# Design review: a nanobody against a Streptomyces secreted protein

The target was a secreted protein or lipoprotein from Streptomyces, possibly a single domain of it. Its site combined helices, strands and loops, and the binder was a nanobody (VHH).

Target sequence: MLYRAYWQELERLYADVGVDTGELKEFAVGEALVSAQKDIKDMHGANQVITGKVLLGEPAVTKSEMKSKIPKVFLSTCLDVSKWKVTTADTGKPLSLPSTRLTKYIVEATVEKWPEGWRVIRDRPKGKAC

Starting binder sequence: QVQLQESGGGLVQPGGSLRLSCAASGFTGNDYYLSWVRQAPGEGREWVSYIRSRDGSTYYARSVKGRFTIARDNVKNTLYLLMDSLKSDDTAVYYCARWKELRHGLLFADHWGQGTQVTVSS

Folding the sequences together gives this model.
């Protein structure tokens, strides 16, 4: 599933301050690409990385527009980031995070079929627990 | 321009109280937390309390819950930490920090103050 592969790439990119975000273009375009690259650049520029695995629930298709000029699918799923740790990039030392932080929540994503394959174009957390 | 500057530290006896202030200006949006983080001599940094800008929700480390109160005055752009029932274990440099909450619950501390010393000693 493209959305799982997209998150696997984000996990890799989040954890490594020196990495080029160019491979993300294989998984994302549009808002999703620009926002992810900006988030990574901002976080790494502050000398911090995120380590830890993401648990992704089975994505549910909520809407499908397959007859459009650019076919698209709307997804909803539960994203669990409870294993994430903020780590200082140069020392590897973690900073503790609030234990009551919302770490499991609904995300909505949109994927489109582009000539080279499917791409995530939008990826929005909804602030709703799951 | 984001600015964080702490004040209000000092020497206090066990059981005493202090109020720390952090002048916290230059922020836009509401996708961030403001926090107090402390560092005791020879130790790493330990988060103490957070307040989420979006809805004002407050969070406390177990070691300070019930004794410390975080508060924010949006008119004065000031973050406070009200510390009651102070113990020797609370001796530390206290930092004010801004954590940006990015998409998907990503957090990073993009601004730190210079710190203010709190010493709890009889």
């Amino acid at each position: 599933m493209l959305y799982r592969a997209y998150w696997q790439e984000l996990e890799r990119l989040y954890a490594d301050v020196g990495v080029d975000t160019g491979e993300l273009k294989e998984f994302a375009v549009g808002e999703a690409l620009v926002s992810a690259q900006k988030d990574i650049k901002d976080m790494h520029g502050a000398n911090q990385v995120i380590t830890g695995k993401v648990l992704l629930g089975e994505p549910a298709v909520t809407k499908s527009e397959m007859k459009s000029k650019i076919p698209k699918v709307f997804l909803s799923t539960c994203l669990d980031v409870s294993k994430w740790k903020v780590t200082t990039a140069d020392t590897g030392k973690p900073l503790s995070l609030p234990s009551t932080r919302l770490t499991k929540y609904i995300v909505e994503a949109t994927v489109e079929k582009w000539p080279e394959g499917w791409r995530v174009i939008r990826d929005r957390p909804k602030g709703k627990a799951c | 321009q984001v600015q964080l500057q702490e004040s209000g530290g000092g020497l206090v006896q066990p059981g005493g109280s202090l109020r720390l202030s952090c002048a916290a200006s230059g922020f836009t949006g509401n996708d961030y937390y403001l926090s107090w983080v402390r560092q005791a001599p020879g130790e790493g940094r330990e988060w103490v309390s957070y307040i989420r800008s979006r809805d004002g929700s407050t969070y406390y480390a177990r070691s300070v819950k019930g004794r410390f109160t975080i508060a924010r005055d949006n008119v004065k752009n000031t973050l406070y930490l009200l510390m009651d029932s102070l113990k020797s274990d609370d001796t530390a440099v206290y930092y004010c920090a801004r954590w940006k909450e990015l998409r998907h619950g990503l957090l990073f501390a993009d601004h730190w103050g210079q710190g203010t010393q709190v010493t709890v000693s009889s």

All structures and outcomes were computed, not measured in an assay. Numbering runs sequentially along each chain and follows no antibody scheme. Each trial made one mutation in the best design so far, the incumbent, and was compared with it.

Trial 1. Y33Q replaced a CDR1 tyrosine that had no persistent contact with the target. Predicted binding was essentially unchanged, and the starting design remained the incumbent. Gln33 found no lasting partner either, which probably explained the tolerance. Binder framework residues Arg45 and Trp47 gained backbone hydrogen bonds to the target loop carrying Pro94 and Ser96, without evident benefit.

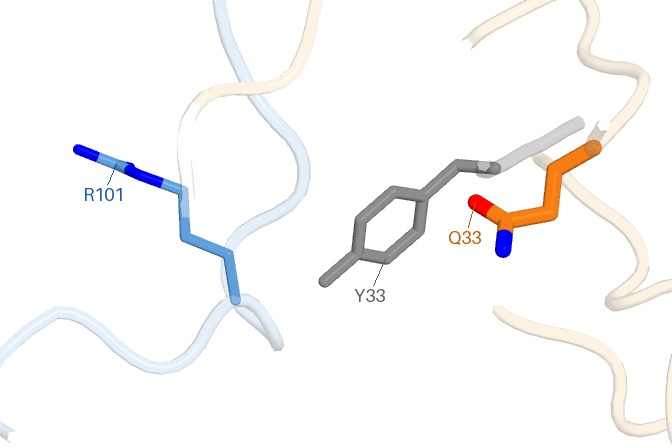
Y33Q near target Arg101, with the old side chain in gray, the new one in orange and the target in blue. In every panel, a dashed line is a polar contact in that particular model; the text counts only contacts that most of the models share.

Trial 2. H104S changed a CDR3 histidine that lay against target Trp7, Leu79 and Pro125, hydrogen bonded to target Asp123 and made a backbone hydrogen bond to target Tyr105. Predicted affinity stayed about level, and the mutation was not kept. Ser104 retained only the backbone bond, while the framework bonds of trial 1 reappeared. A small polar residue apparently sufficed here in this design.

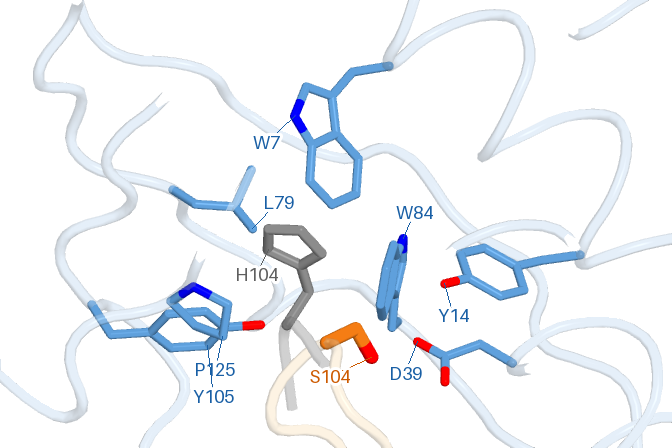
H104S among target Trp7, Leu79, Trp84, Tyr105 and Pro125.

Trial 3. F108W enlarged a CDR3 ring that rested on target Asp42, Met43 and Ala46 in a helix and Gln48 in the following strand. The variant was a poorer predicted binder and was dropped. It could not be placed reliably on the target, so its contacts were unknown. The indole may have been too bulky for the space beside the helix.

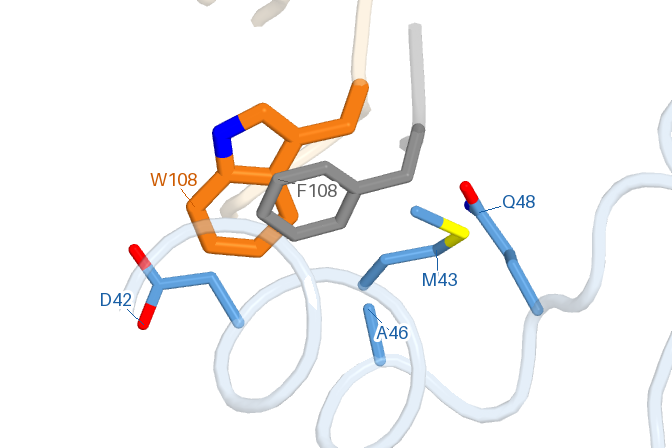
F108W with target Asp42, Met43, Ala46 and Gln48.

Trial 4. A109P altered a CDR3 alanine whose backbone hydrogen bonded to target Gln48. The calculation had no clear preference, and alanine stayed. Proline, which has no amide hydrogen, lost that bond but touched target Leu95, and the framework bonds appeared again. The nonpolar contact may have offset the polar loss.

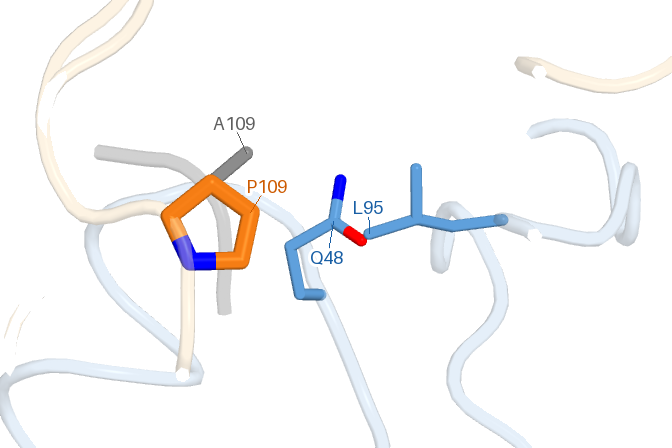
A109P beside target Gln48 and Leu95.

Trial 5. H104M put a flexible, nonpolar chain in place of the binder histidine that met target Trp7, Leu79, Tyr105, Asp123 and Pro125. Predicted binding was weaker, and the incumbent stood. No dependable structure of the complex emerged. Since serine had been tolerated, methionine's shape or lack of a hydrogen bond donor seemed a likelier cause than the loss of the ring.

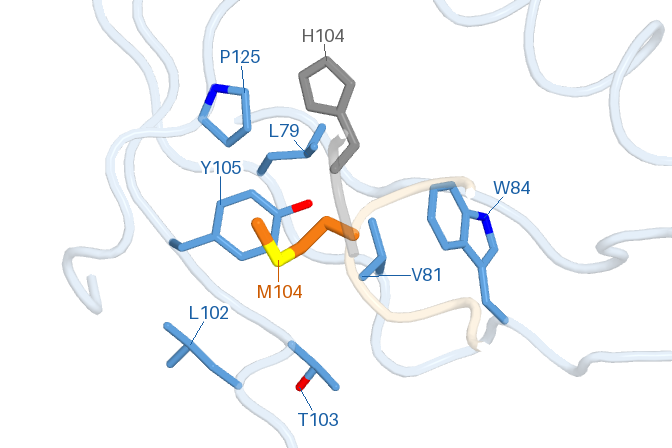
H104M laid onto the earlier design's pose, with target Leu79, Trp84, Tyr105 and Pro125.

Trial 6. G105Y added a side chain at a CDR3 glycine that only grazed target Arg101 and Tyr105. Predicted affinity was higher, and the variant became the incumbent. The new ring settled against target Leu102, Tyr105 and Pro125, and its hydroxyl bonded to the backbone of target Gly127. Binder His104 gained contact with target Trp84 and lost its backbone bond to target Tyr105. The tyrosine probably helped by covering an unused, largely nonpolar patch while reaching a polar anchor at its edge.

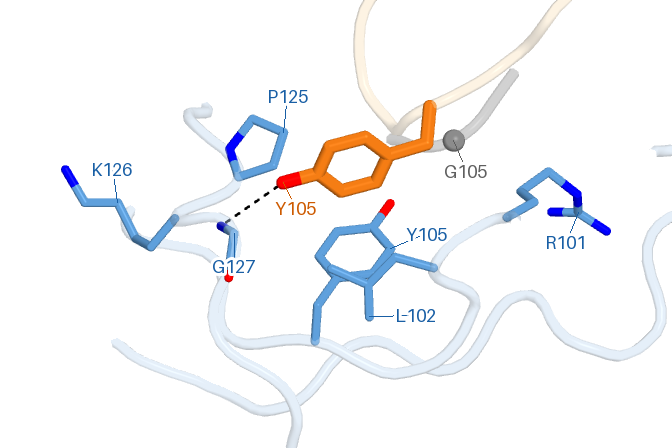
G105Y with target Arg101, Leu102, Tyr105, Pro125 and Gly127.

Trial 7. Y105N substituted a short amide for the new binder tyrosine, which spanned target Leu102, Tyr105, Pro125 and Gly127. The mutation was disfavored by the calculation and was discarded. Asn105 still touched target Tyr105 and hydrogen bonded to the backbone of target Leu102, but reached neither Pro125 nor Gly127. A nearer hydrogen bond apparently could not replace the ring's surface and length.

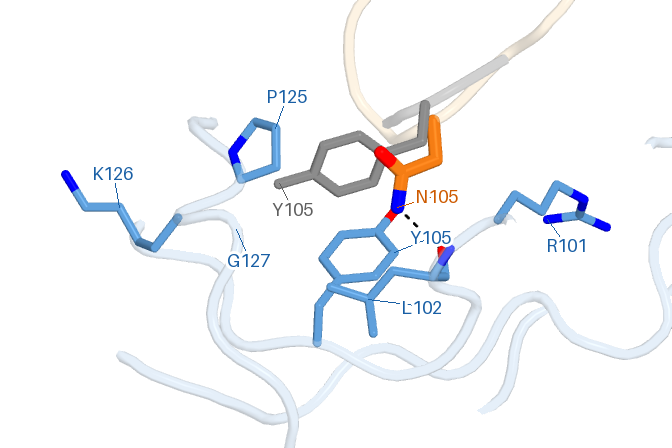
Y105N with target Leu102, Tyr105, Pro125 and Gly127.

Trial 8. A109T introduced a branched, polar side chain where the binder's backbone bonded to target Gln48. Predicted binding was much the same, so the incumbent was retained. Thr109 preserved the bond and added no contacts, consistent with an interaction that ran through the main chain.

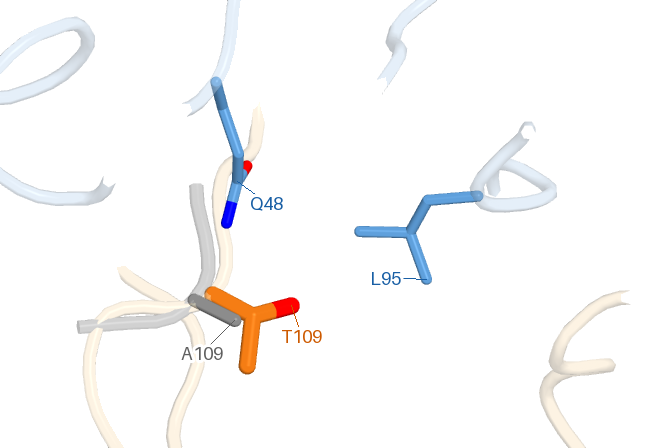
A109T beside target Gln48 and Leu95.

Trial 9. W99Y reduced the size of a CDR3 aromatic residue that leaned on target Leu95. The mutation was expected to hurt binding, and tryptophan stayed. The variant's position on the target was uncertain, so no contacts could explain the result. The smaller ring may have supported the base of CDR3 less well in this design.

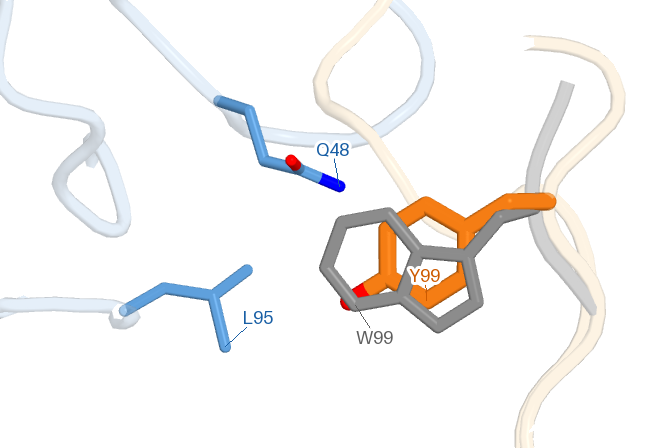
W99Y laid onto the earlier design's pose, with target Gln48 and Leu95.

Trial 10. H104M was repeated, now next to binder Tyr105. Here the histidine touched target Trp7, Leu79, Trp84, Tyr105 and Pro125 and hydrogen bonded to target Tyr105 and Asp123. Predicted affinity was again lower, and histidine was kept. As before, no reliable bound arrangement was found. Despite its nonpolar lining, this pocket seemed to prefer a side chain able to hydrogen bond.

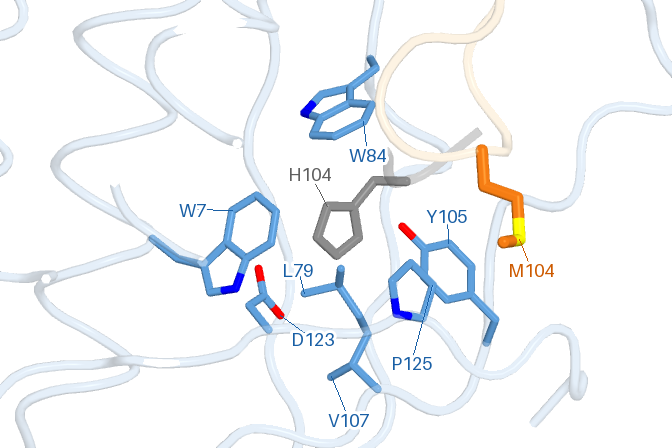
H104M laid onto the earlier design's pose, with target Trp7, Leu79, Trp84, Tyr105 and Asp123.

Trial 11. A109V placed a branched, nonpolar side chain at the binder alanine whose backbone bonded to target Gln48. The variant was a better predicted binder, making G105Y + A109V the incumbent. Val109 kept the same bond, and the only new contact was between binder Trp99 and target Pro98. Valine may have adjusted local packing in a way that the similarly shaped but polar threonine did not, although its own contacts did not explain the gain.

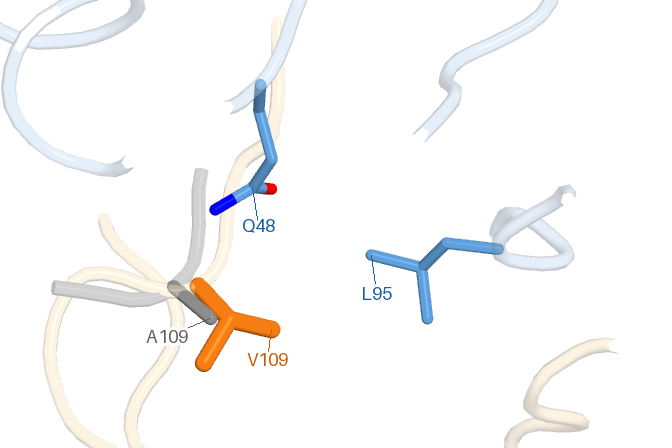
A109V beside target Gln48 and Leu95.

Trial 12. F108M exchanged the binder ring lying on target Asp42, Met43, Ala46 and Gln48 for a slimmer, flexible chain. Predicted binding was stronger, and G105Y + F108M + A109V was carried forward. Met108 touched only target Asp42 and Met43, and binder Arg103 lost a hydrogen bond to the backbone of target Asp123. Added contacts therefore could not account for the result. Together with F108W, it suggested that an easy fit against the helix mattered more than bulk.

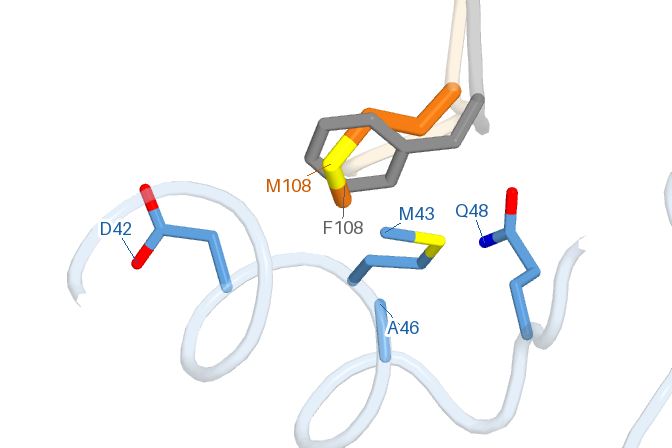
F108M with target Asp42, Met43, Ala46 and Gln48.

Trial 13. L102Y replaced a CDR3 leucine seated on target Asp39 and Met43, along the same helix. Predicted affinity was far lower, and leucine stayed. Binder Tyr102 touched target Asp39 and Asp42 but no longer Met43. Binder Lys100 lost its salt bridge to target Asp42, along with a close approach to the like-charged target Lys38, and binder Arg103 lost its hydrogen bond to target Tyr6. The larger ring probably gave up a good hydrophobic fit and disturbed its neighbors.

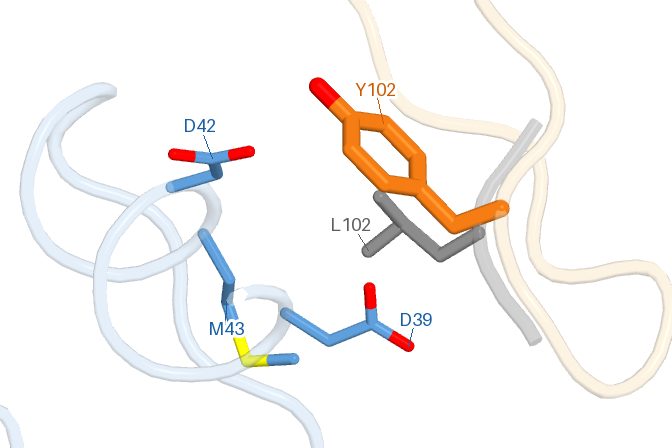
L102Y with target Asp39, Asp42 and Met43.

Trial 14. R103F removed the charge of a CDR3 arginine that formed a salt bridge with target Asp123 and a hydrogen bond with target Tyr6. The arginine also lay along target Ser35 and Ala36, with a backbone bond to target Asp39. The mutation was strongly disfavored by the calculation and was not adopted. Phe103 retained only the Ser35 contact and the backbone bond. Leaving the target's aspartate and tyrosine without their polar partner was the likely cost.

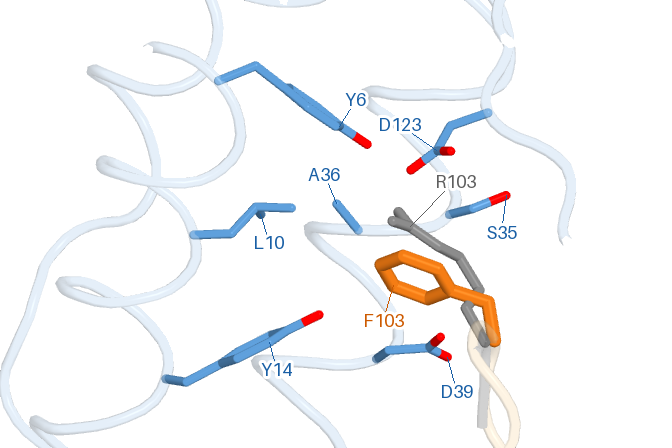
R103F among target Tyr6, Ser35, Ala36, Asp39 and Asp123.

Trial 15. W99Y was tried again, with the binder tryptophan now touching both Leu95 and Pro98 of the target. Predicted affinity was roughly unchanged, and the incumbent stood. Tyr99 held on to Pro98 and let go of Leu95. The contrast with trial 9 suggested that the larger ring mattered less once F108M + A109V were present, though neither mutation could be credited alone.

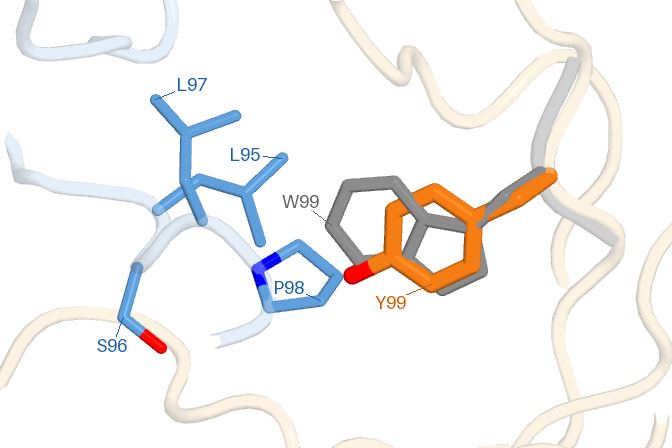
W99Y along target Leu95, Ser96, Leu97 and Pro98.

Trial 16. Y105L put an aliphatic side chain in place of the binder tyrosine that covered target Leu102, Tyr105 and Pro125 and bonded to target Gly127. The variant was a much poorer predicted binder and was set aside. Leucine still met target Leu102 and Tyr105 but missed Pro125 and Gly127. Binder His104 also lost contact with target Leu79 and was left with only a backbone bond to target Tyr105. Leucine and asparagine fell short of the same partners, which pointed to tyrosine's reach and hydroxyl as its advantages.

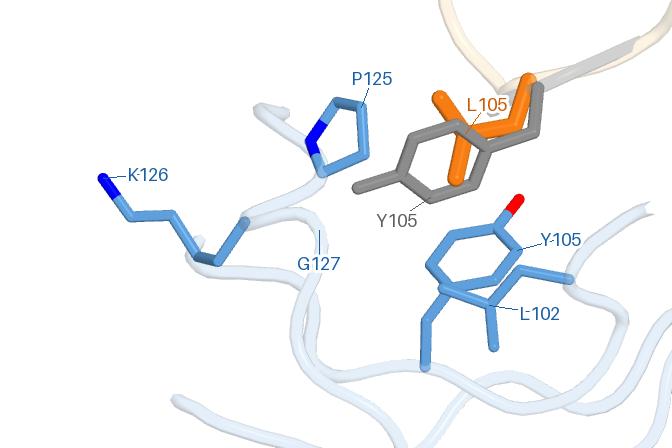
Y105L with target Leu102, Tyr105, Pro125 and Gly127.

Trial 17. L102R brought a positive charge to the binder position where leucine rested on target Asp39 and Met43. Predicted binding was far weaker, and the mutation was rejected. Arg102 stayed against target Asp39 and formed a salt bridge with target Asp42, but left Met43 and came close to the positive target Lys38. Binder Lys100 lost its own bridge to Asp42, and binder Arg103 lost target Tyr6 while regaining the backbone bond to target Asp123. The new salt bridge thus seemed merely to replace an existing one, with other losses resembling those of L102Y.

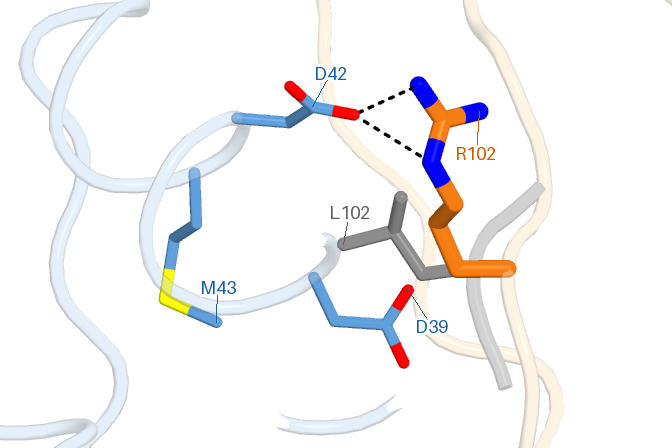
L102R with target Asp39, Asp42 and Met43.

The best design overall was G105Y + F108M + A109V, from trial 12, with every mutation in CDR3. It was a far better predicted binder than the starting design, and its interface was modelled with confidence.

Final binder sequence: QVQLQESGGGLVQPGGSLRLSCAASGFTGNDYYLSWVRQAPGEGREWVSYIRSRDGSTYYARSVKGRFTIARDNVKNTLYLLMDSLKSDDTAVYYCARWKELRHYLLMVDHWGQGTQVTVSS

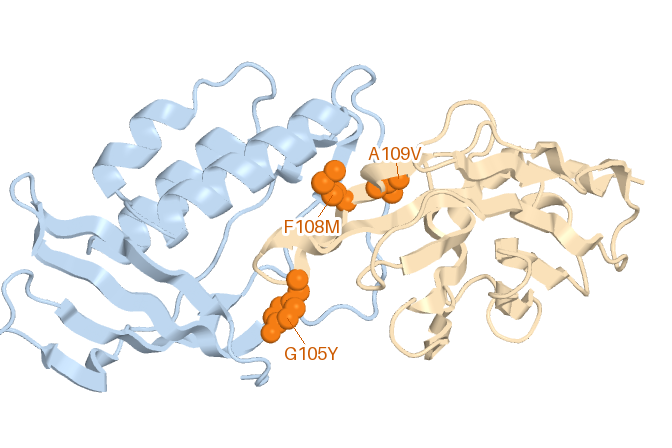
The whole final complex, with the target in pale blue, the binder in pale orange and the side chains of G105Y + F108M + A109V as orange spheres.

The predictions favored an interface carried by CDR3, especially binder positions 102 to 105. Position 102 was best as a leucine against target Met43, and position 103 as an arginine linking target Asp123 and Tyr6. Position 104 suited a polar residue, with histidine retained and serine tolerated in the starting design. Position 105 favored a tyrosine long enough to reach target Pro125 and the Gly127 backbone. Further along the binder, the calculation preferred flexible methionine at 108 and nonpolar valine at 109. An aromatic residue at 99, together with binder Arg45, Trp47, Tyr50 and Tyr59, held the target loop from Pro94 to Thr100; tryptophan was the safer choice at 99, since tolerance of tyrosine depended on the background.

The largest predicted losses, and so the main changes to avoid in the binder, came from tyrosine or arginine at 102, phenylalanine at 103 and leucine at 105. Methionine at 104, asparagine at 105 and tryptophan at 108 were also disfavored by the calculation.